Student: The target is a bacterial YCII-related domain-containing protein: MKYVLMFVDTEEYAKELEALSPAELEDVYQRVNQWFIDHAAKIRNSGSKLQGASSATTVRLDGPEPVTTDGPFMEGKEVISGFTEIEVENLDEALRMVKTWPACPVVEIRPVES

The starting binder is a nanobody, numbered sequentially rather than by an antibody scheme: QVQLVESGGGLVQVGGSLRLSCVVSGSIANIDTMGWYRQAPGKRREMVADISKGGSTDYAGSVKGRFTISRDNAKKTSYLQMNNVKPEDTGVYYCRLSWWFDYWGQGTQVTVSS

Where do they meet?

Tutor: Along the target's helix from Glu26 to Ala40, and on nearby loops and strands. The binder's CDR1 lies by target Asn33 and Phe36, while CDR3 presents Trp99, Trp100 and Phe101. Every structure and outcome here is computed, with nothing measured in a lab.

Student: Binder Ala29 touches target Phe36, and its backbone hydrogen-bonds to Asn33. What does Ala29Tyr do?

Tutor: Predicted binding is stronger, so this mutant becomes the parent sequence, the one we build on. Tyrosine keeps both contacts and also reaches target Ile37, Ala40, Ile43 and Ser46, probably covering a largely nonpolar patch that alanine leaves open. Elsewhere, binder Val2 and Tyr103 gain hydrogen bonds, while Trp99 loses one.

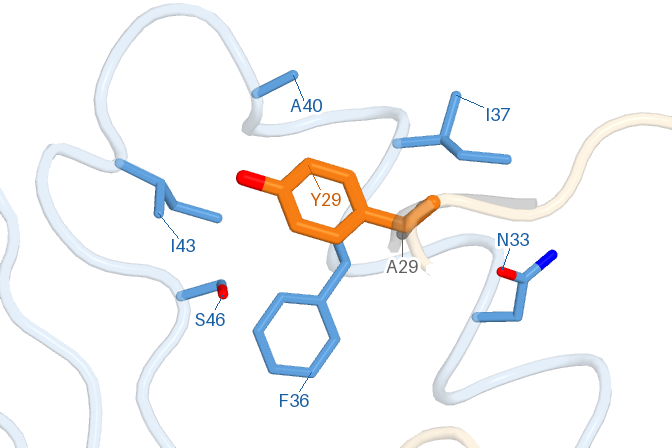
Ala29Tyr, with the old side chain gray, the new one orange, and target residues including Phe36 and Ile43 blue. The close-ups each come from a single predicted structure, whose polar contacts are dashed; a bond that most other predictions lack is treated as absent in the text.

Student: Binder Trp100 sits among target Phe7, Val32, Phe36, Ser48, Lys49, Gly82 and Trp101. Suppose we combine Trp100Val with Tyr29Gln, replacing that new tyrosine?

Tutor: This scores far below the parent sequence, and no reliable bound arrangement emerges. Losing two aromatic surfaces is a plausible cause, though this mutant cannot separate their effects.

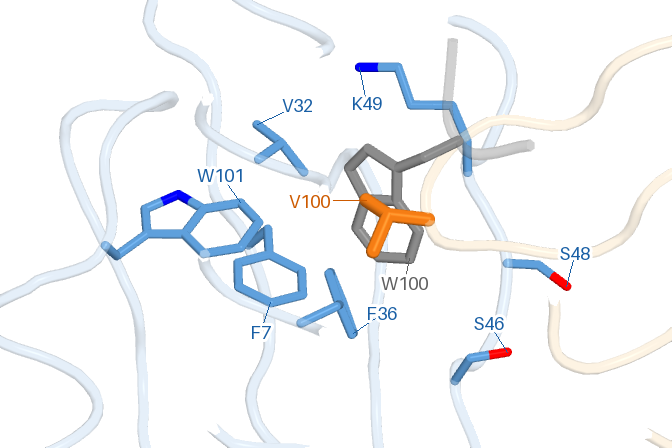
Trp100Val beside target Phe7, Val32 and Phe36.

Student: Binder Ser27 hydrogen-bonds through its backbone to target Asn33, and binder Phe101 rests against target Tyr29, Val32 and Lys49. How about Ser27Leu with Phe101Tyr?

Tutor: The pair scores above the parent sequence, and both are kept. Leucine retains the backbone bond and adds target Ile37, tyrosine has the same neighbours as phenylalanine, and binder Trp100 gains target Phe83. The extra nonpolar contact may help, but neither mutation can be credited alone.

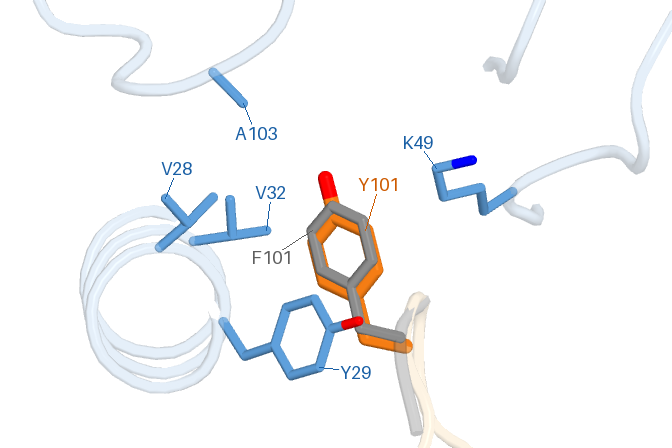
Phe101Tyr near target Tyr29, Val32 and Lys49.

Student: Next to that Tyr101, binder Asp102 only grazes target Tyr29. What happens with Tyr101Gly and Asp102Thr?

Tutor: Predicted binding is stronger, and this becomes the parent sequence. Gly101 and Thr102 make little contact themselves, but binder Tyr103 now also lies against target Glu26 and Gln30. Perhaps glycine's flexibility, or losing a negative charge, lets the loop settle against the helix.

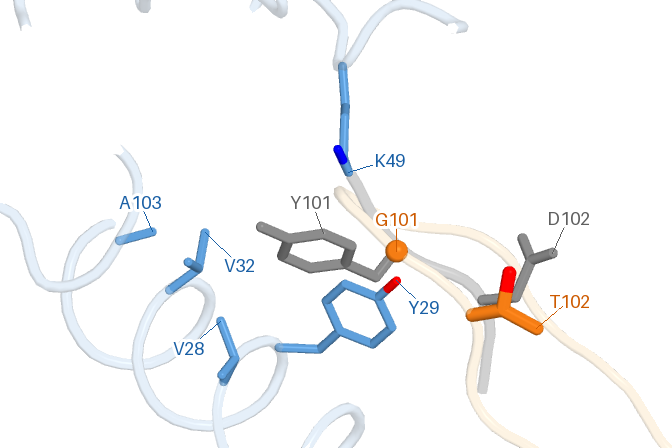
Tyr101Gly and Asp102Thr near target Tyr29, Val32 and Lys49.

Student: Both new residues just brush target Tyr29. What about Gly101Val with Thr102Arg?

Tutor: That mutant scores below the parent sequence. Valine meets target Tyr29 and Val32, and arginine hydrogen-bonds to that same tyrosine, yet binder Trp100 loses target Val32. The added contacts may come at the expense of the tryptophan's fit.

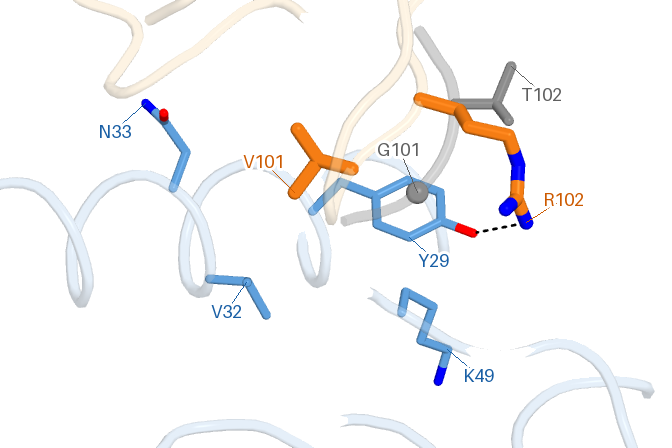
Gly101Val and Thr102Arg with target Tyr29, Val32 and Asn33.

Student: Binder Tyr29 covers the patch around target Phe36. Binder Tyr103 touches target Glu26, Gln30 and Tyr29, hydrogen-bonding to the last one's backbone. And with Tyr29Ile plus Tyr103Ile?

Tutor: Predicted binding is much weaker. Ile29 keeps target Asn33, Phe36 and Ala40 but loses Ile37, Ile43 and Ser46, while Ile103 hardly reaches the helix. Binder Trp100 also loses target Phe83. Being hydrophobic seems insufficient without the rings' reach, at one position or both.

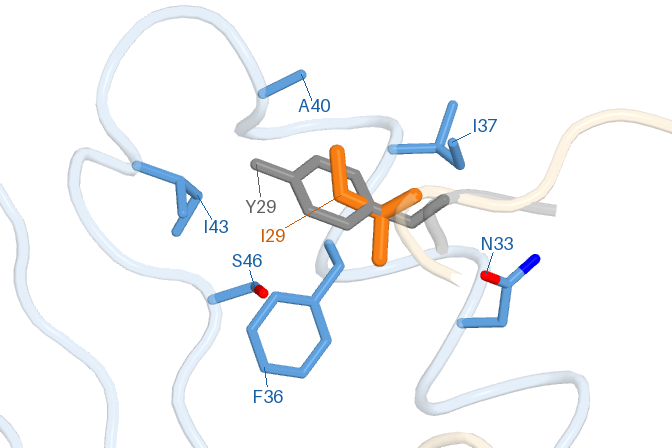
Tyr29Ile beside target Phe36, Ile37 and Ala40.

Student: Binder Trp100 is surrounded by target Val32 and aromatic residues such as Phe7 and Phe36. How does Trp100Asp fare?

Tutor: It falls far below the parent sequence, and the binder cannot be placed with confidence. A short, charged side chain probably suits this mostly nonpolar pocket poorly, since it would shed water while filling little space.

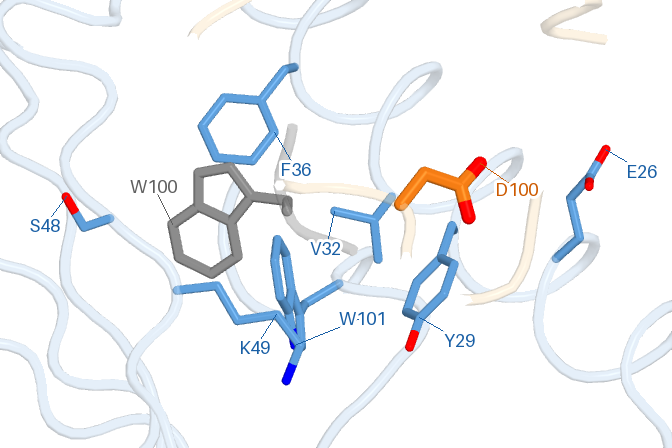
Trp100Asp, laid onto the parent sequence's pose, with target Val32, Phe36 and Trp101.

Student: What if Tyr29Ile, on the patch around target Phe36, comes with Gly101Asp, where glycine skims target Tyr29 and Lys49?

Tutor: Weaker binding is predicted. Aspartate touches target Tyr29 and forms a salt bridge with Lys49. However, isoleucine loses target Ile43, Ser46 and the backbone bond to Asn33, and binder Tyr103 loses target Glu26. The new charge pair apparently does not repay those losses.

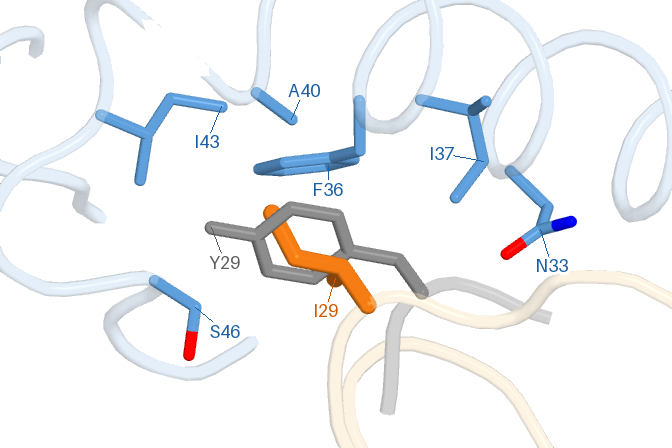
Tyr29Ile with target Asn33, Ile43 and Ser46.

Student: Back in the pocket lined by target Phe7, Val32 and Phe36, what does Trp100Phe do?

Tutor: It scores about level with the parent sequence, which keeps tryptophan. Phenylalanine no longer reaches target Gly82 or Phe83 but holds the other contacts, suggesting that a smaller aromatic ring fills enough of the pocket.

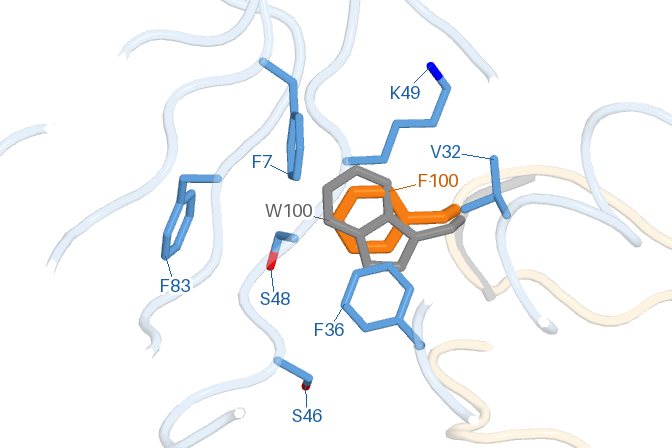
Trp100Phe among target Phe7, Val32, Phe36 and Phe83.

Student: And Trp100Val by itself, in that same pocket?

Tutor: Predicted binding is far weaker. Of tryptophan's partners, valine retains only target Val32. It is nonpolar, but presumably too short to span the pocket as a ring does.

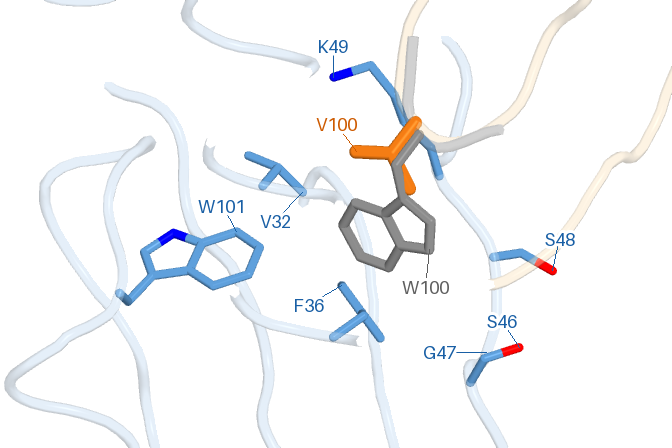
Trp100Val with target Val32, Phe36 and Trp101.

Student: Binder Tyr29 stretches from target Phe36 across to Ile43 and Ser46. What about Tyr29Val alone?

Tutor: The mutant scores far below the parent sequence. Only the target Phe36 contact and the backbone bond to Asn33 remain, as with the original alanine. That supports the idea that tyrosine's wider coverage matters.

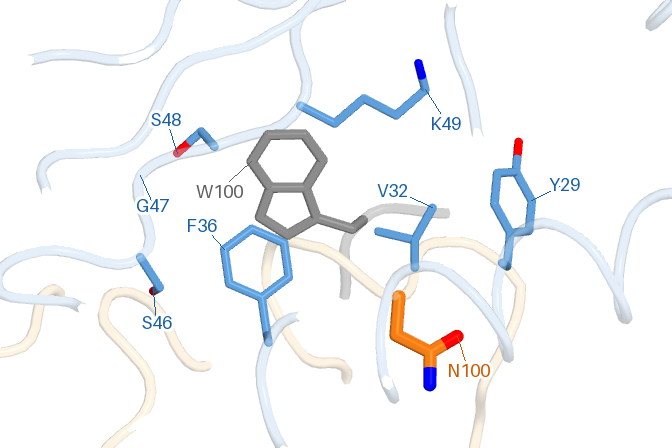
Trp100Asn with target Val32, Phe36 and Lys49.

Student: Binder Ile28 lightly touches target Asn33 and Ile37. Taking a step back, how does Ile28Thr fare together with Trp100Asn in the aromatic pocket?

Tutor: That mutant, which comes just before Tyr29Val and has the same parent sequence, is predicted to bind much more weakly, with no dependable pose to inspect. A small polar residue in the pocket is the likelier cause, given the other mutations at binder position 100, but Ile28Thr may contribute.

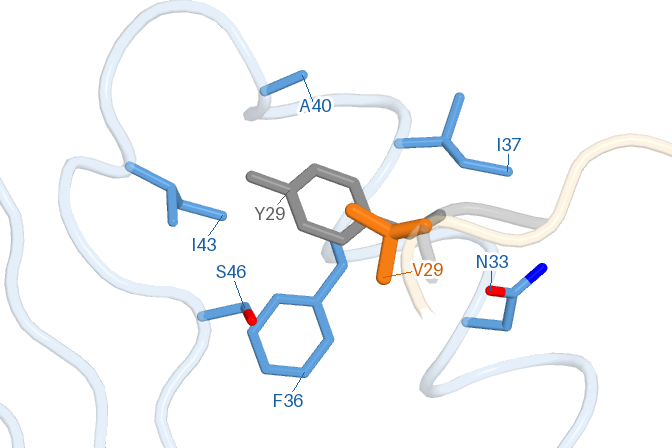
Tyr29Val beside target Asn33, Phe36 and Ile43.

Student: Binder Asn30 scarcely meets target Ser46, while binder Tyr103 lies against target Glu26, Tyr29 and Gln30. What comes of Asn30Ser with Tyr103Asn?

Tutor: It lands far below the parent sequence, and its placement is too uncertain to read contacts from. Losing the tyrosine ring seems the more probable explanation, since Asn30 has little contact to lose, though the two are not separated.

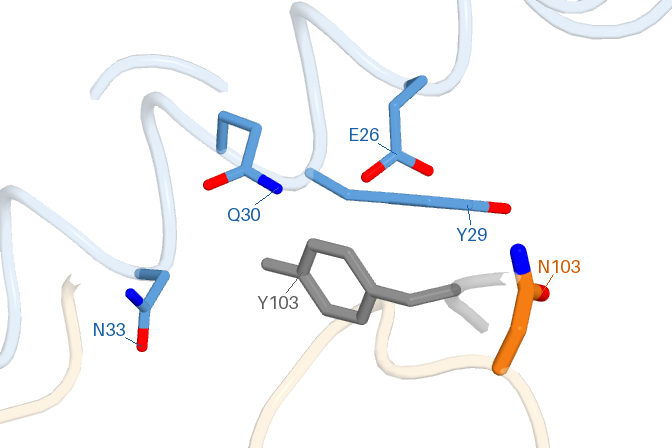
Tyr103Asn near target Glu26, Tyr29 and Gln30.

Student: Binder Tyr103 also hydrogen-bonds to the backbone of target Tyr29. How does Tyr103His compare?

Tutor: Predicted binding is weaker. Histidine keeps the same neighbours and hydrogen-bonds to target Glu26, but the backbone bond is gone. Tyrosine's longer reach and hydroxyl probably fit this spot better.

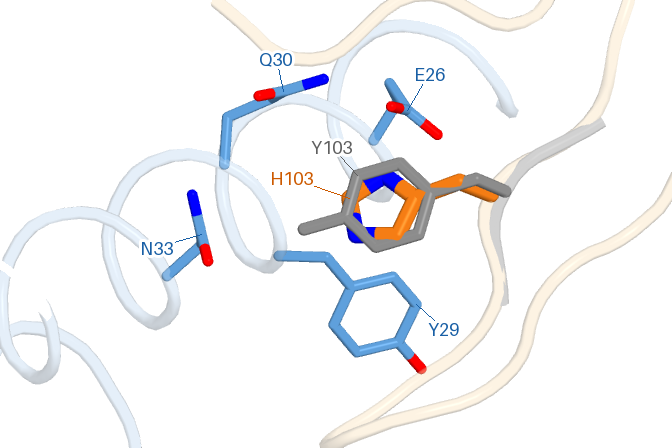
Tyr103His with target Glu26, Tyr29 and Gln30.

Student: Binder Leu27 touches target Ile37 and bonds through its backbone to Asn33. What about Leu27Trp?

Tutor: The prediction is essentially unchanged, and leucine stays. Tryptophan makes the same contacts, so its extra bulk appears to find nothing more to cover.

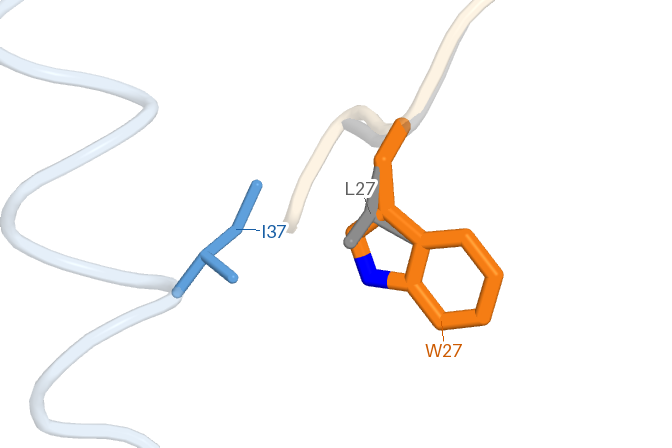
Leu27Trp beside target Ile37.

Student: Take the binder tyrosines again, one by target Phe36 and the other by target Glu26 and Gln30. What do Tyr29Ser and Tyr103Phe do?

Tutor: Together they score below the parent sequence. Serine adds a hydrogen bond to target Asn33 but gives up Ala40, Ile43 and Ser46. Phenylalanine preserves the ring's packing without its hydrogen bond, and binder Trp100 loses target Phe83. Either mutation could be responsible. Serine's new bond might explain why the drop is smaller than with Tyr29Val.

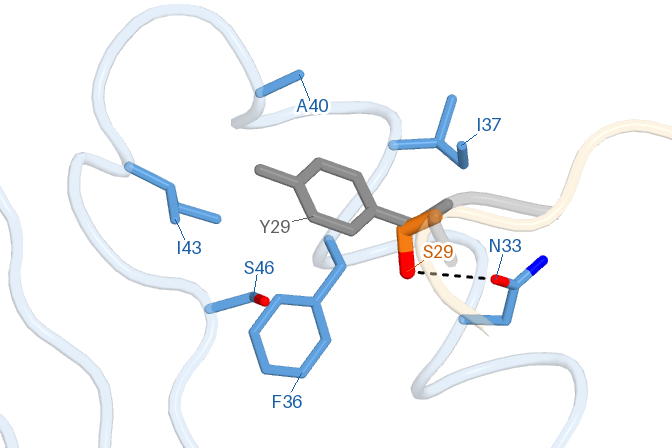
Tyr29Ser with target Asn33, Phe36 and Ile37.

Student: Binder Gly101 has only glancing contact with target Tyr29 and Lys49. What does Gly101Asn do?

Tutor: Predicted binding is much weaker. Asparagine rests against target Tyr29, while binder Tyr103 loses target Glu26 and Gln30. Glycine may permit a loop shape that seats Tyr103 well. The contacts do not clearly explain why this costs more than the double mutants with valine or aspartate here.

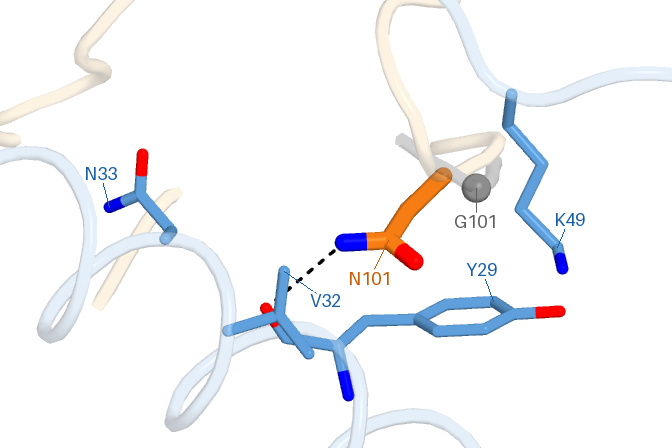
Gly101Asn near target Tyr29, Val32 and Lys49.

Student: With binder Tyr29 on the patch around target Phe36, and binder Tyr103 beside target Glu26, how about Tyr29Asp plus Tyr103Arg?

Tutor: This scores far below the parent sequence and yields no trustworthy pose. Arginine could in principle pair with target Glu26, but exchanging both rings for charges probably sacrifices too much packing.

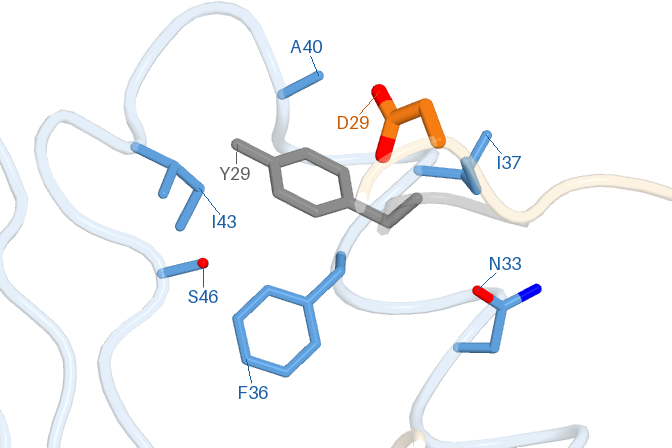
Tyr29Asp, laid onto the parent sequence's pose, with target Phe36, Ile37 and Ile43.

Student: Which design comes out best overall?

Tutor: The one carrying Ser27Leu, Ala29Tyr, Phe101Gly and Asp102Thr. Its interface is confidently modelled, and its predicted binding is far stronger than the starting binder's: QVQLVESGGGLVQVGGSLRLSCVVSGLIYNIDTMGWYRQAPGKRREMVADISKGGSTDYAGSVKGRFTISRDNAKKTSYLQMNNVKPEDTGVYYCRLSWWGTYWGQGTQVTVSS

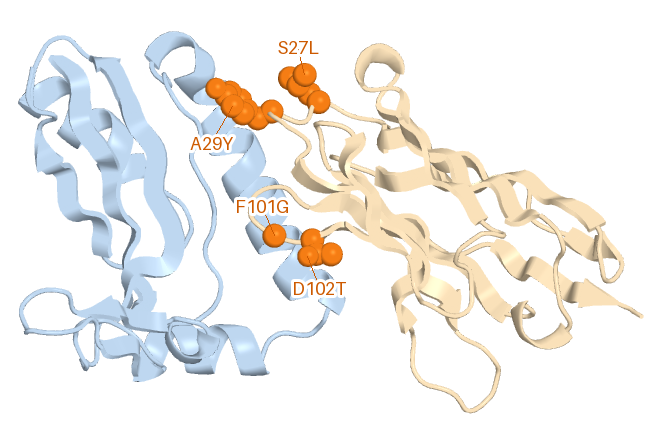
The final complex, with the target pale blue, the binder pale orange and side chains that differ from the start as orange spheres.

Student: So what does this target want from a binder?

Tutor: The predictions favor three aromatic anchors on the binder. Position 100 needs tryptophan or phenylalanine for the pocket around target Phe7, Val32 and Phe36. Tyrosine at binder position 29 covers the patch running from target Phe36 to Ser46. Tyrosine at binder position 103 lies along the helix and hydrogen-bonds to its backbone.

Around those anchors, they favor glycine at binder position 101 and accept leucine or tryptophan at 27, with the CDR1 backbone bonded to target Asn33. They disfavor small, aliphatic or charged replacements for the anchors, and added contacts at 101 that come with a neighbouring anchor losing its own.